# Side-chain swaps in a nanobody against GrdX

The target is the GrdX protein of Clostridia, or possibly one domain of it. The binding site is largely helical, with nonpolar side chains set among charged ones and loops at its edges.

Target sequence: MKTGEYTVITNNPYFLKEPVKGEIRYMNFPPMKILTEARDLIHKGYILITHPLVGGIKPNQTPYRTVILSAGPGPVDIDSVRVIGDSILIMEKFLKVKPIPPMADDIKKDLAFMDYTLIKEALESR

Starting nanobody sequence: QVQLQESGGGLVQAGGSLRLSCAASGSTSNIGVMGWYRQAPGKLRELVAAISRYGFTAYADSVKGRFTISRDNAKNTVYLQMNSLKAEDTAVYYCNAAVKYNDRFESYWGQGTQVTVSS

Computed backbone of the complex, before any changes:
């Protein structure tokens, strides 16, 4: 029974503590893998609800990435295909310049909360 | 408990600038993230900008490049420099402080300060 819920693809464990409306698919993967998982679903007909690179934090300065998709598949959405593809290219560009640095736990917890907050606000502003 | 006091709002012409300030008082030793949210009439509150105690920043796409958040940890104060203001920036701006308790964050909110951008 899915009733208006989103599909949340994330490596951010804060969503397990403070879930948003939707199905949480937590994956302990690097940020690039989160984008490619979302891309695979988009090609199956899921639609992007949030921009995959939402927020101002450069993709190579945080270990966390969260992508919100529609509740279930439909016809393939060409705009979502373009946006996720562009986002993967942008992340590849940043990672080629500099890998994500190792970070102390307190820094990671702050970044996890900031990622959660950006996504929560993007969903609630709809 | 944390108390937040915003200042710096007002009326400004489109293209102009304002600087918001928010001072935190009370139990401030573990404020991990401070930020600014805004709410226009009839709309949901949205994140504008956030900054961690370690200086990592995040911005809503609508303000990126125009707004700058900064933080003075010694004063427990966060600032929002708002440049190139547009009519759509008109809203009540709320300061937020996220205090870390163990593995969770608890949010505290200011009263809000009105920003009105006239065309």
């Amino acid at each position: 029974m899915k009733t208006g819920e989103y599909t949340v693809i994330t490596n951010n464990p804060y969503f397990l503590k403070e879930p948003v409306k939707g199905e949480i698919r937590y994956m302990n993967f690097p940020p690039m893998k989160i984008l490619t998982e979302a891309r695979d679903l988009i090609h199956k007909g899921y639609i992007l609800i949030t921009h995959p690179l939402v927020g101002g934090i450069k993709p190579n300065q945080t270990p966390y990435r969260t992508v919100i998709l529609s509740a279930g598949p439909g016809p393939v959405d060409i705009d979502s295909v373009r946006v996720i593809g562009d986002s993967i290219l942008i992340m590849e560009k940043f990672l080629k310049v500099k890998p994500i640095p190792p970070m102390a736990d307190d820094i990671k917890k702050d970044l996890a909360f900031m990622d959660y907050t950006l996504i929560k606000e993007a969903l609630e502003s709809r | 408990q944390v108390q937040l006091q915003e200042s710096g709002g007002g009326l400004v012409q489109a293209g102009g600038s304002l600087r918001l300030s928010c001072a935190a008082s009370g139990s401030t030793s573990n404020i991990g993230v401070m930020g600014w949210y805004r709410q226009a009439p009839g709309k949901l509150r949205e994140l504008v900008a956030a900054i961690s105690r370690y200086g990592f920043t995040a911005y809503a796409d609508s303000v990126k490049g125009r707004f700058t958040i900064s933080r003075d940890n010694a004063k427990n104060t966060v600032y929002l420099q708002m440049n190139s203001l547009k009519a759509e920036d008109t809203a009540v701006y709320y300061c937020n402080a996220a205090v870390k308790y163990n593995d969770r964050f608890e949010s505290y909110w200011g009263q809000g300060t009105q920003v009105t951008v006239s065309s």

Numbering runs sequentially along each chain and follows no antibody scheme. All structures and binding outcomes are computed, and none has been tested by experiment.

At the start, the nanobody's CDR1 and CDR2 lie against target residues including Ile107, Asp110, Leu111 and Met114. CDR3 reaches Tyr14, Lys17, Glu18, Asp106, Lys109 and Phe113, while the framework touches Leu118 and Glu121. Each design is compared with the working design, the best so far.

## 1. Y59L

Y59L, in CDR2, reduces predicted binding. Tyr59 only grazes the target's Gly55, Gly56 and Leu118, and leucine stays near the glycines but loses Leu118. Such faint contacts explain little, and the swap is dropped.

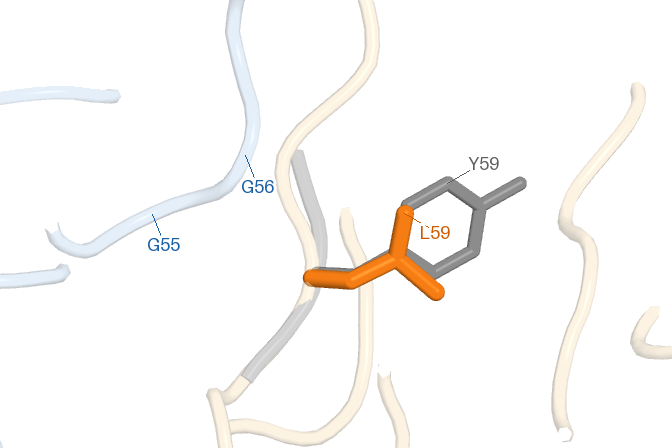
Y59L beside target Gly55 and Gly56, with the old side chain gray, the new one orange and target residues blue. Throughout, dashed lines are the polar contacts of just the one model drawn; only those that persist from model to model count as bonds in the text.

## 2. Y59H

With Y59H, predicted binding is essentially unchanged. Histidine also loses Leu118, so that loss is unlikely to account for leucine's result. A flat ring may simply suit the position better. Tyr59 stays.

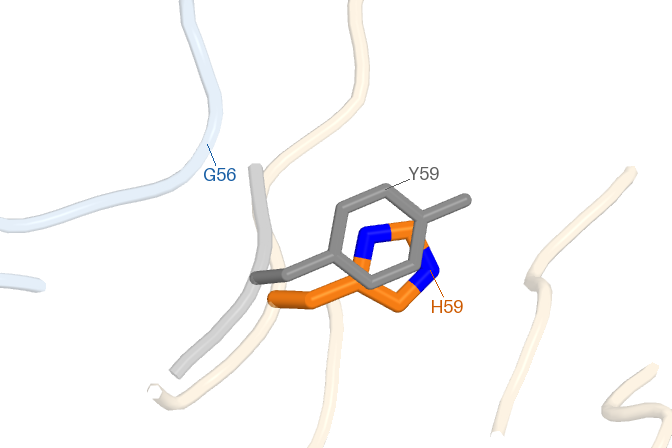
Y59H beside target Gly56.

## 3. K100N

The CDR3 swap K100N improves predicted binding. Lys100 forms a salt bridge with the target's Asp106, whereas asparagine only brushes Lys109. Elsewhere, binder Phe56 gains packing against Gln61, and Ser52 loosens from Asp110. Removing a positive charge near the target's Lys109 may outweigh the lost bridge. This becomes the working design.

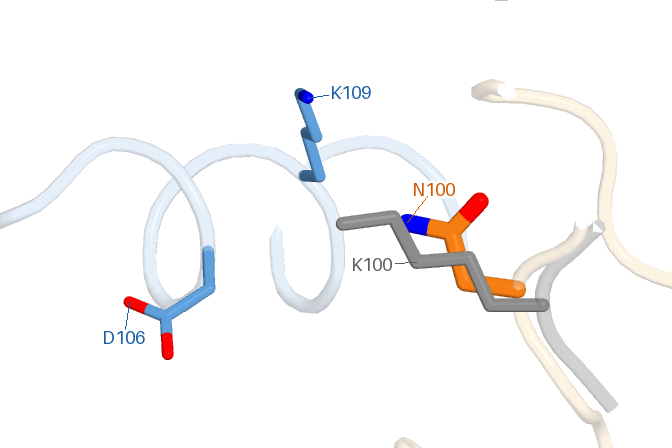
K100N with target Asp106 and Lys109.

## 4. V33I

V33I, in CDR1, makes no appreciable difference to predicted binding. Both side chains rest on the target's Asp110, Phe113 and Met114, so the extra carbon finds no new partner. Val33 is retained.

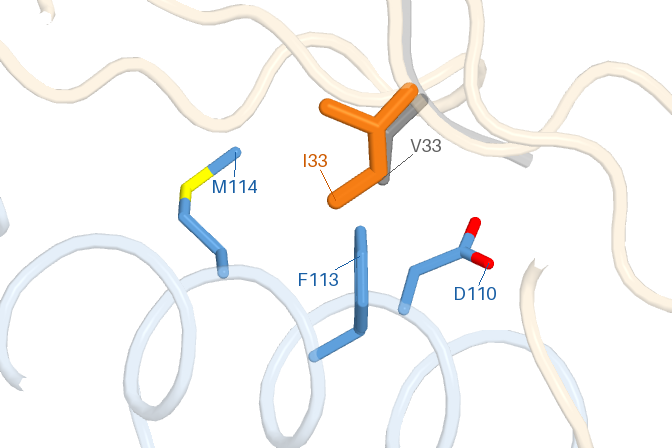
V33I against target Asp110, Phe113 and Met114.

## 5. F56S/A58S

The CDR2 pair F56S/A58S is predicted to bind far more weakly. Beforehand, Phe56 lies against the target's Gln61 and Leu111, and Ala58 against Gly55 and Leu118. Afterwards the nanobody cannot be placed reliably. Small polar serines probably cover this largely nonpolar surface poorly, although their effects cannot be separated. Neither is kept.

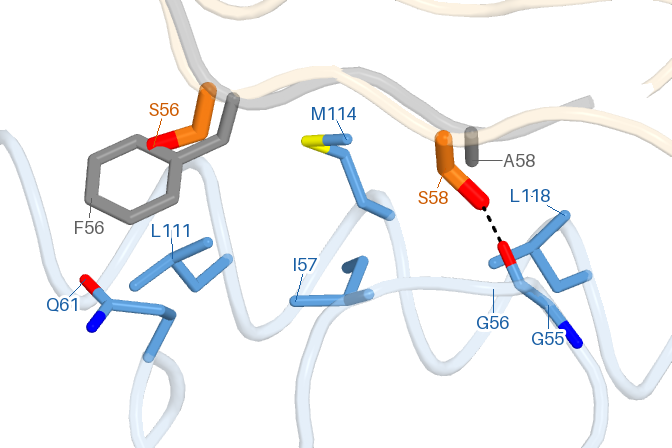
F56S/A58S with target Gly55, Gly56, Ile57, Gln61, Leu111, Met114 and Leu118.

## 6. A98L

Predicted binding is reduced by A98L in CDR3. Leucine keeps alanine's contact with the target's Phe113 and adds Thr117. Other contacts form too, but binder Arg53 loses its salt bridge to Asp110, Leu47 leaves Glu121 and Phe56 leaves Gln61. The added bulk may shift the whole nanobody, and Ala98 remains.

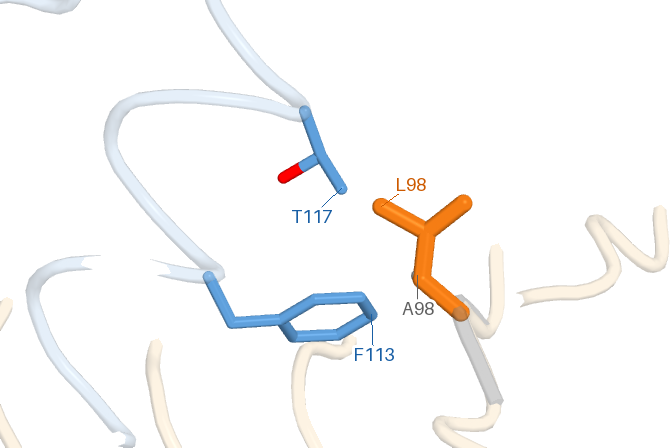
A98L with target Phe113 and Thr117, the old binder laid onto the new pose.

## 7. F56M

With F56M in CDR2, the nanobody is predicted to bind more weakly. Methionine still meets the target's Leu111 but no longer Gln61. A flexible chain probably covers this surface less well than a broad ring, and Phe56 stays.

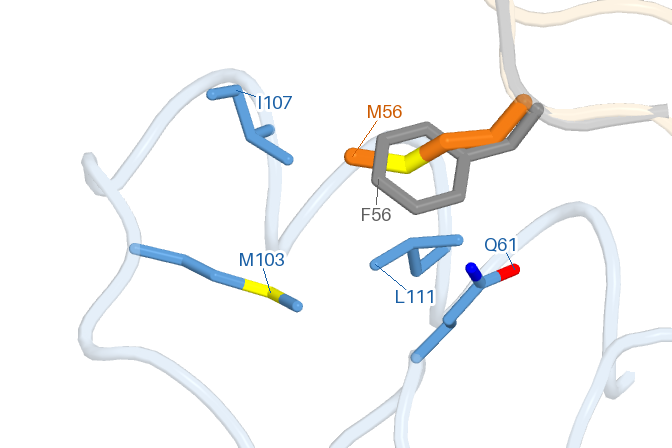
F56M among target Gln61, Met103, Ile107 and Leu111.

## 8. F56Y/R104G

Together, F56Y in CDR2 and R104G in CDR3 sharply reduce predicted binding. Previously, Phe56 contacts the target's Gln61 and Leu111, and Arg104 pairs with Glu18. The new complex is too uncertain to read. An added hydroxyl, a lost charge or a looser loop could each be responsible, and both swaps are discarded.

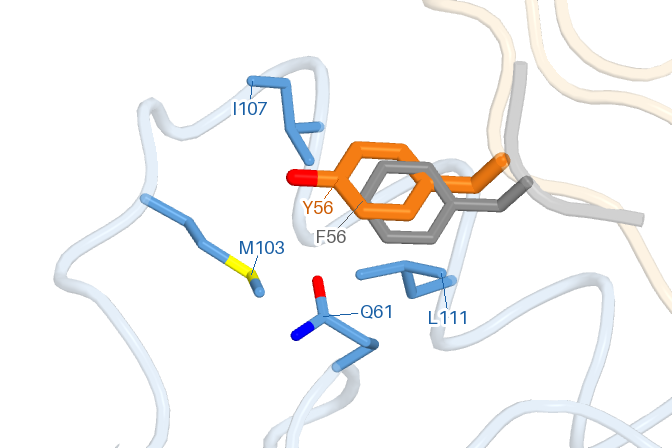
F56Y among target Gln61, Met103, Ile107 and Leu111.

## 9. R53K/D103G

R53K in CDR2, combined with D103G in CDR3, reduces predicted binding. Arg53's salt bridge to the target's Asp110 fades to a faint touch with lysine. Asp103's bridge to Lys109 also goes, with glycine making a backbone hydrogen bond to Lys17 instead. Either lost charge pair could explain the decline, and the swaps are not kept.

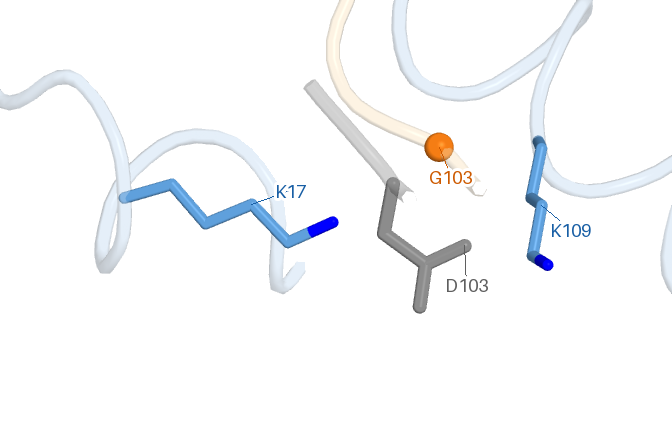
D103G with target Lys17 and Lys109.

## 10. S52F

The design with S52F in CDR2 is predicted to bind more weakly. Serine lightly touches the target's Asp110 and Met114, while phenylalanine presses on both and on Leu111. However, binder Val33 loses its packing against Phe113 and Met114, and Leu47 against Glu121. The ring seems to act as a wedge, so Ser52 stays.

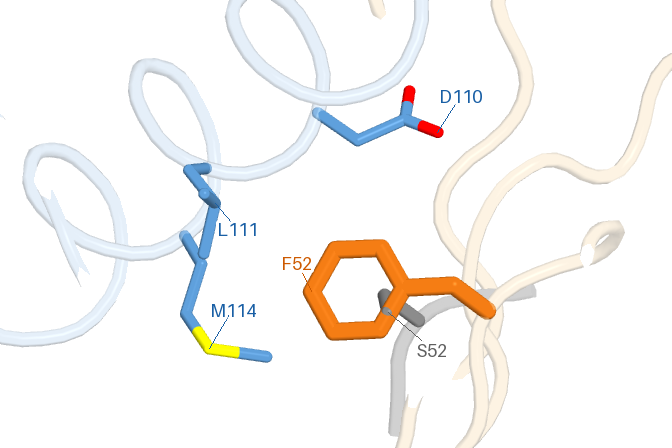
S52F against target Asp110, Leu111 and Met114.

## 11. G32H/N100D

G32H in CDR1 and N100D in CDR3 together improve predicted binding. Where glycine only skims the target's Asp110, histidine packs against it and forms a hydrogen bond. Asp100 turns asparagine's light contact with Lys109 into a salt bridge, and binder Arg53 gains one with Asp106. Charge matching is a plausible cause, but this design cannot divide the credit. Both swaps enter the working design.

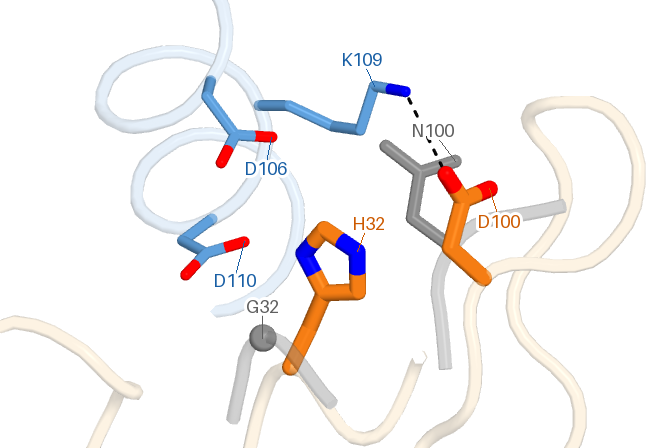
G32H/N100D with target Asp106, Lys109 and Asp110.

## 12. D100F

Predicted binding is greatly reduced by D100F in CDR3. Phenylalanine lies against the target's Lys109 but cannot replace aspartate's salt bridge. Binder Asp103 also loses its bridge to that lysine, and Tyr54 its hydrogen bond to Asp106. The ring apparently disturbs a wider polar network, and Asp100 is retained.

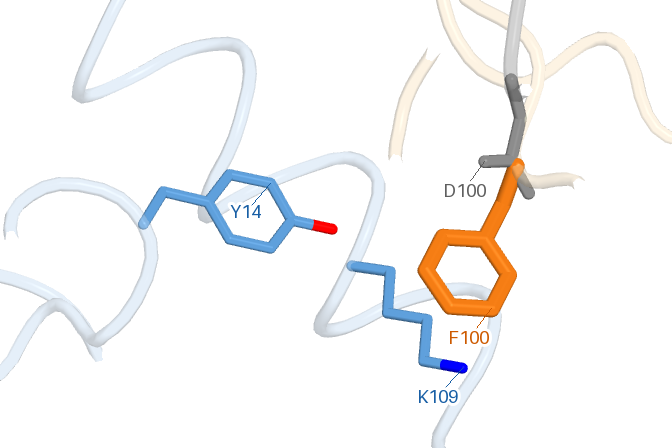
D100F with target Tyr14 and Lys109.

## 13. R53K

On its own, the CDR2 swap R53K is predicted to make the nanobody bind more tightly. Arginine bridges to the target's Asp106 and Asp110, and lysine only to Asp106, so the contacts do not explain the gain. Design 9's decline may therefore reflect D103G or its different background. Lys53 joins the working design.

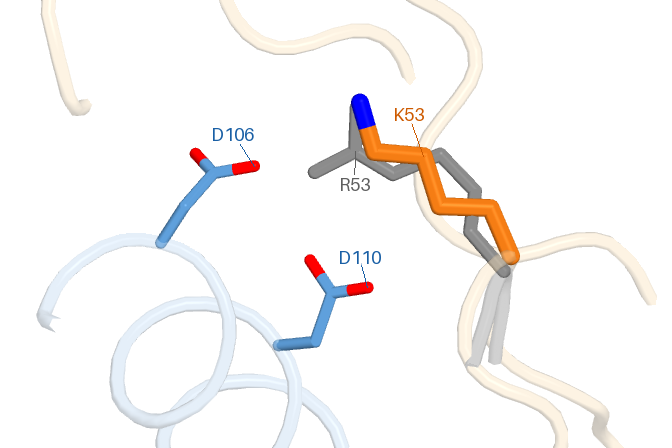
R53K with target Asp106 and Asp110.

## 14. D100F

In the Lys53 background, D100F greatly reduces predicted binding. Again the ring touches the target's Lys109, while the salt bridges from binder positions 100 and 103 disappear. The repetition suggests that a bulky nonpolar group is a poor partner for this charged patch. Asp100 stays.

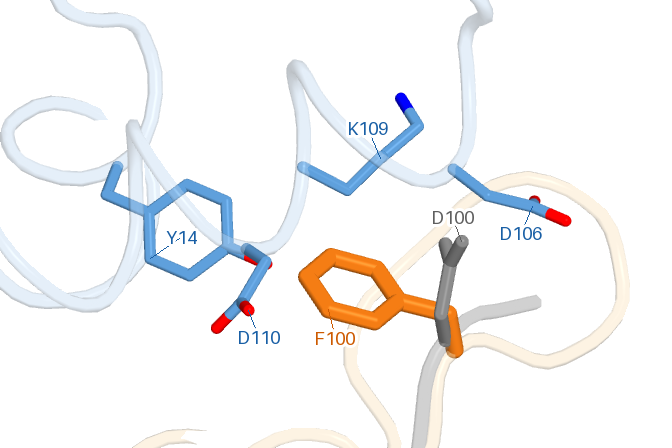
D100F with target Tyr14, Asp106, Lys109 and Asp110, the old binder laid onto the new pose.

## 15. H32G

The CDR1 reversion H32G greatly improves predicted binding. Histidine's hydrogen bond and packing with the target's Asp110 give way to faint contacts with Asp110 and Phe113. Binder Lys53 loses its bridge to Asp106, but Val33 gains Thr117, Leu47 trades Glu121 for Gly55, and the Arg45 backbone bonds to Ser125. Removing the side chain may let the nanobody settle differently, which hints that design 11 owed its gain to Asp100. Gly32 is carried forward.

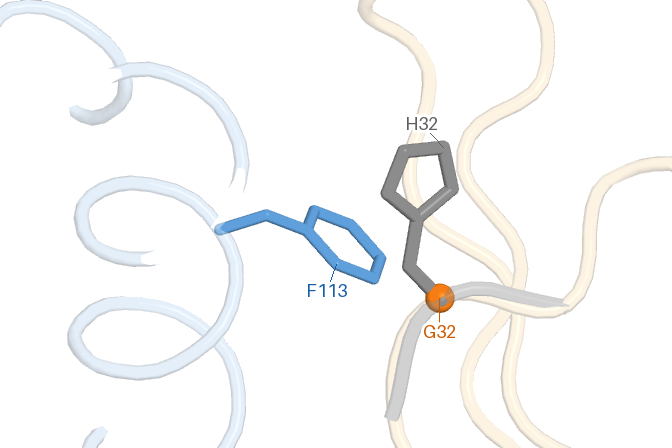
H32G near target Phe113, the old binder laid onto the new pose.

## 16. A58L/V99P

Combining A58L in CDR2 with V99P in CDR3 leaves the nanobody predicted to bind far more weakly. Before the swaps, Ala58 sits against the target's Gly55 and Ile57, and Val99 grazes Phe113. No dependable complex emerges afterwards. Leucine may crowd the target loop, or proline may distort CDR3, and neither is kept.

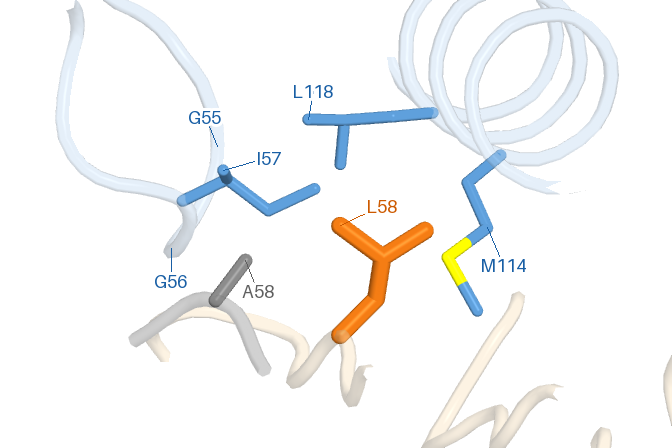
A58L with target Gly55, Gly56, Ile57, Met114 and Leu118.

## What the predictions favor against GrdX

The best design overall is design 15. It differs from the start only by R53K/K100D, yet its predicted binding is greatly improved and its interface is modelled with confidence.

Final nanobody sequence: QVQLQESGGGLVQAGGSLRLSCAASGSTSNIGVMGWYRQAPGKLRELVAAISKYGFTAYADSVKGRFTISRDNAKNTVYLQMNSLKAEDTAVYYCNAAVDYNDRFESYWGQGTQVTVSS

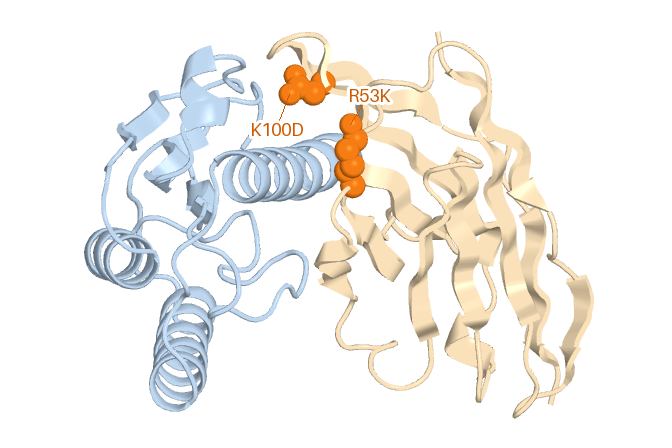
The final complex, with the target pale blue, the binder pale orange and side chains that differ from the start as orange spheres.

The predictions favor nonpolar cover for the target's exposed hydrophobic residues. Binder Phe56, which outperforms methionine, rests on Ile107 and Leu111. Val33 meets Phe113, Met114 and Thr117, with isoleucine tolerated in its place. Phe105, never varied, spans Phe113, Tyr116 and Thr117, while framework Leu47 covers Leu118, and Tyr37 and Trp109 lie against Glu121.

The target's polar residues call for polar partners. Binder Ser52, Tyr54 and the Lys53 backbone hydrogen-bond to Asp110, and Tyr54 also to Asp106. Position 100 favors a short polar or acidic side chain over lysine or phenylalanine. In the final model, Asp100 bonds to the target's Tyr14 and Asp103 pairs with Lys17, so their earlier bridges to Lys109 appear dispensable. Position 59 does better with a ring than with leucine.

The main thing to avoid is bulk at binder positions 32, 52 and 98, where glycine, serine and alanine are preferred. Ala58 may belong with them, though it was only changed alongside other swaps. On this surface, a larger side chain can gain local contacts and still lower predicted binding, probably by disturbing the fit elsewhere.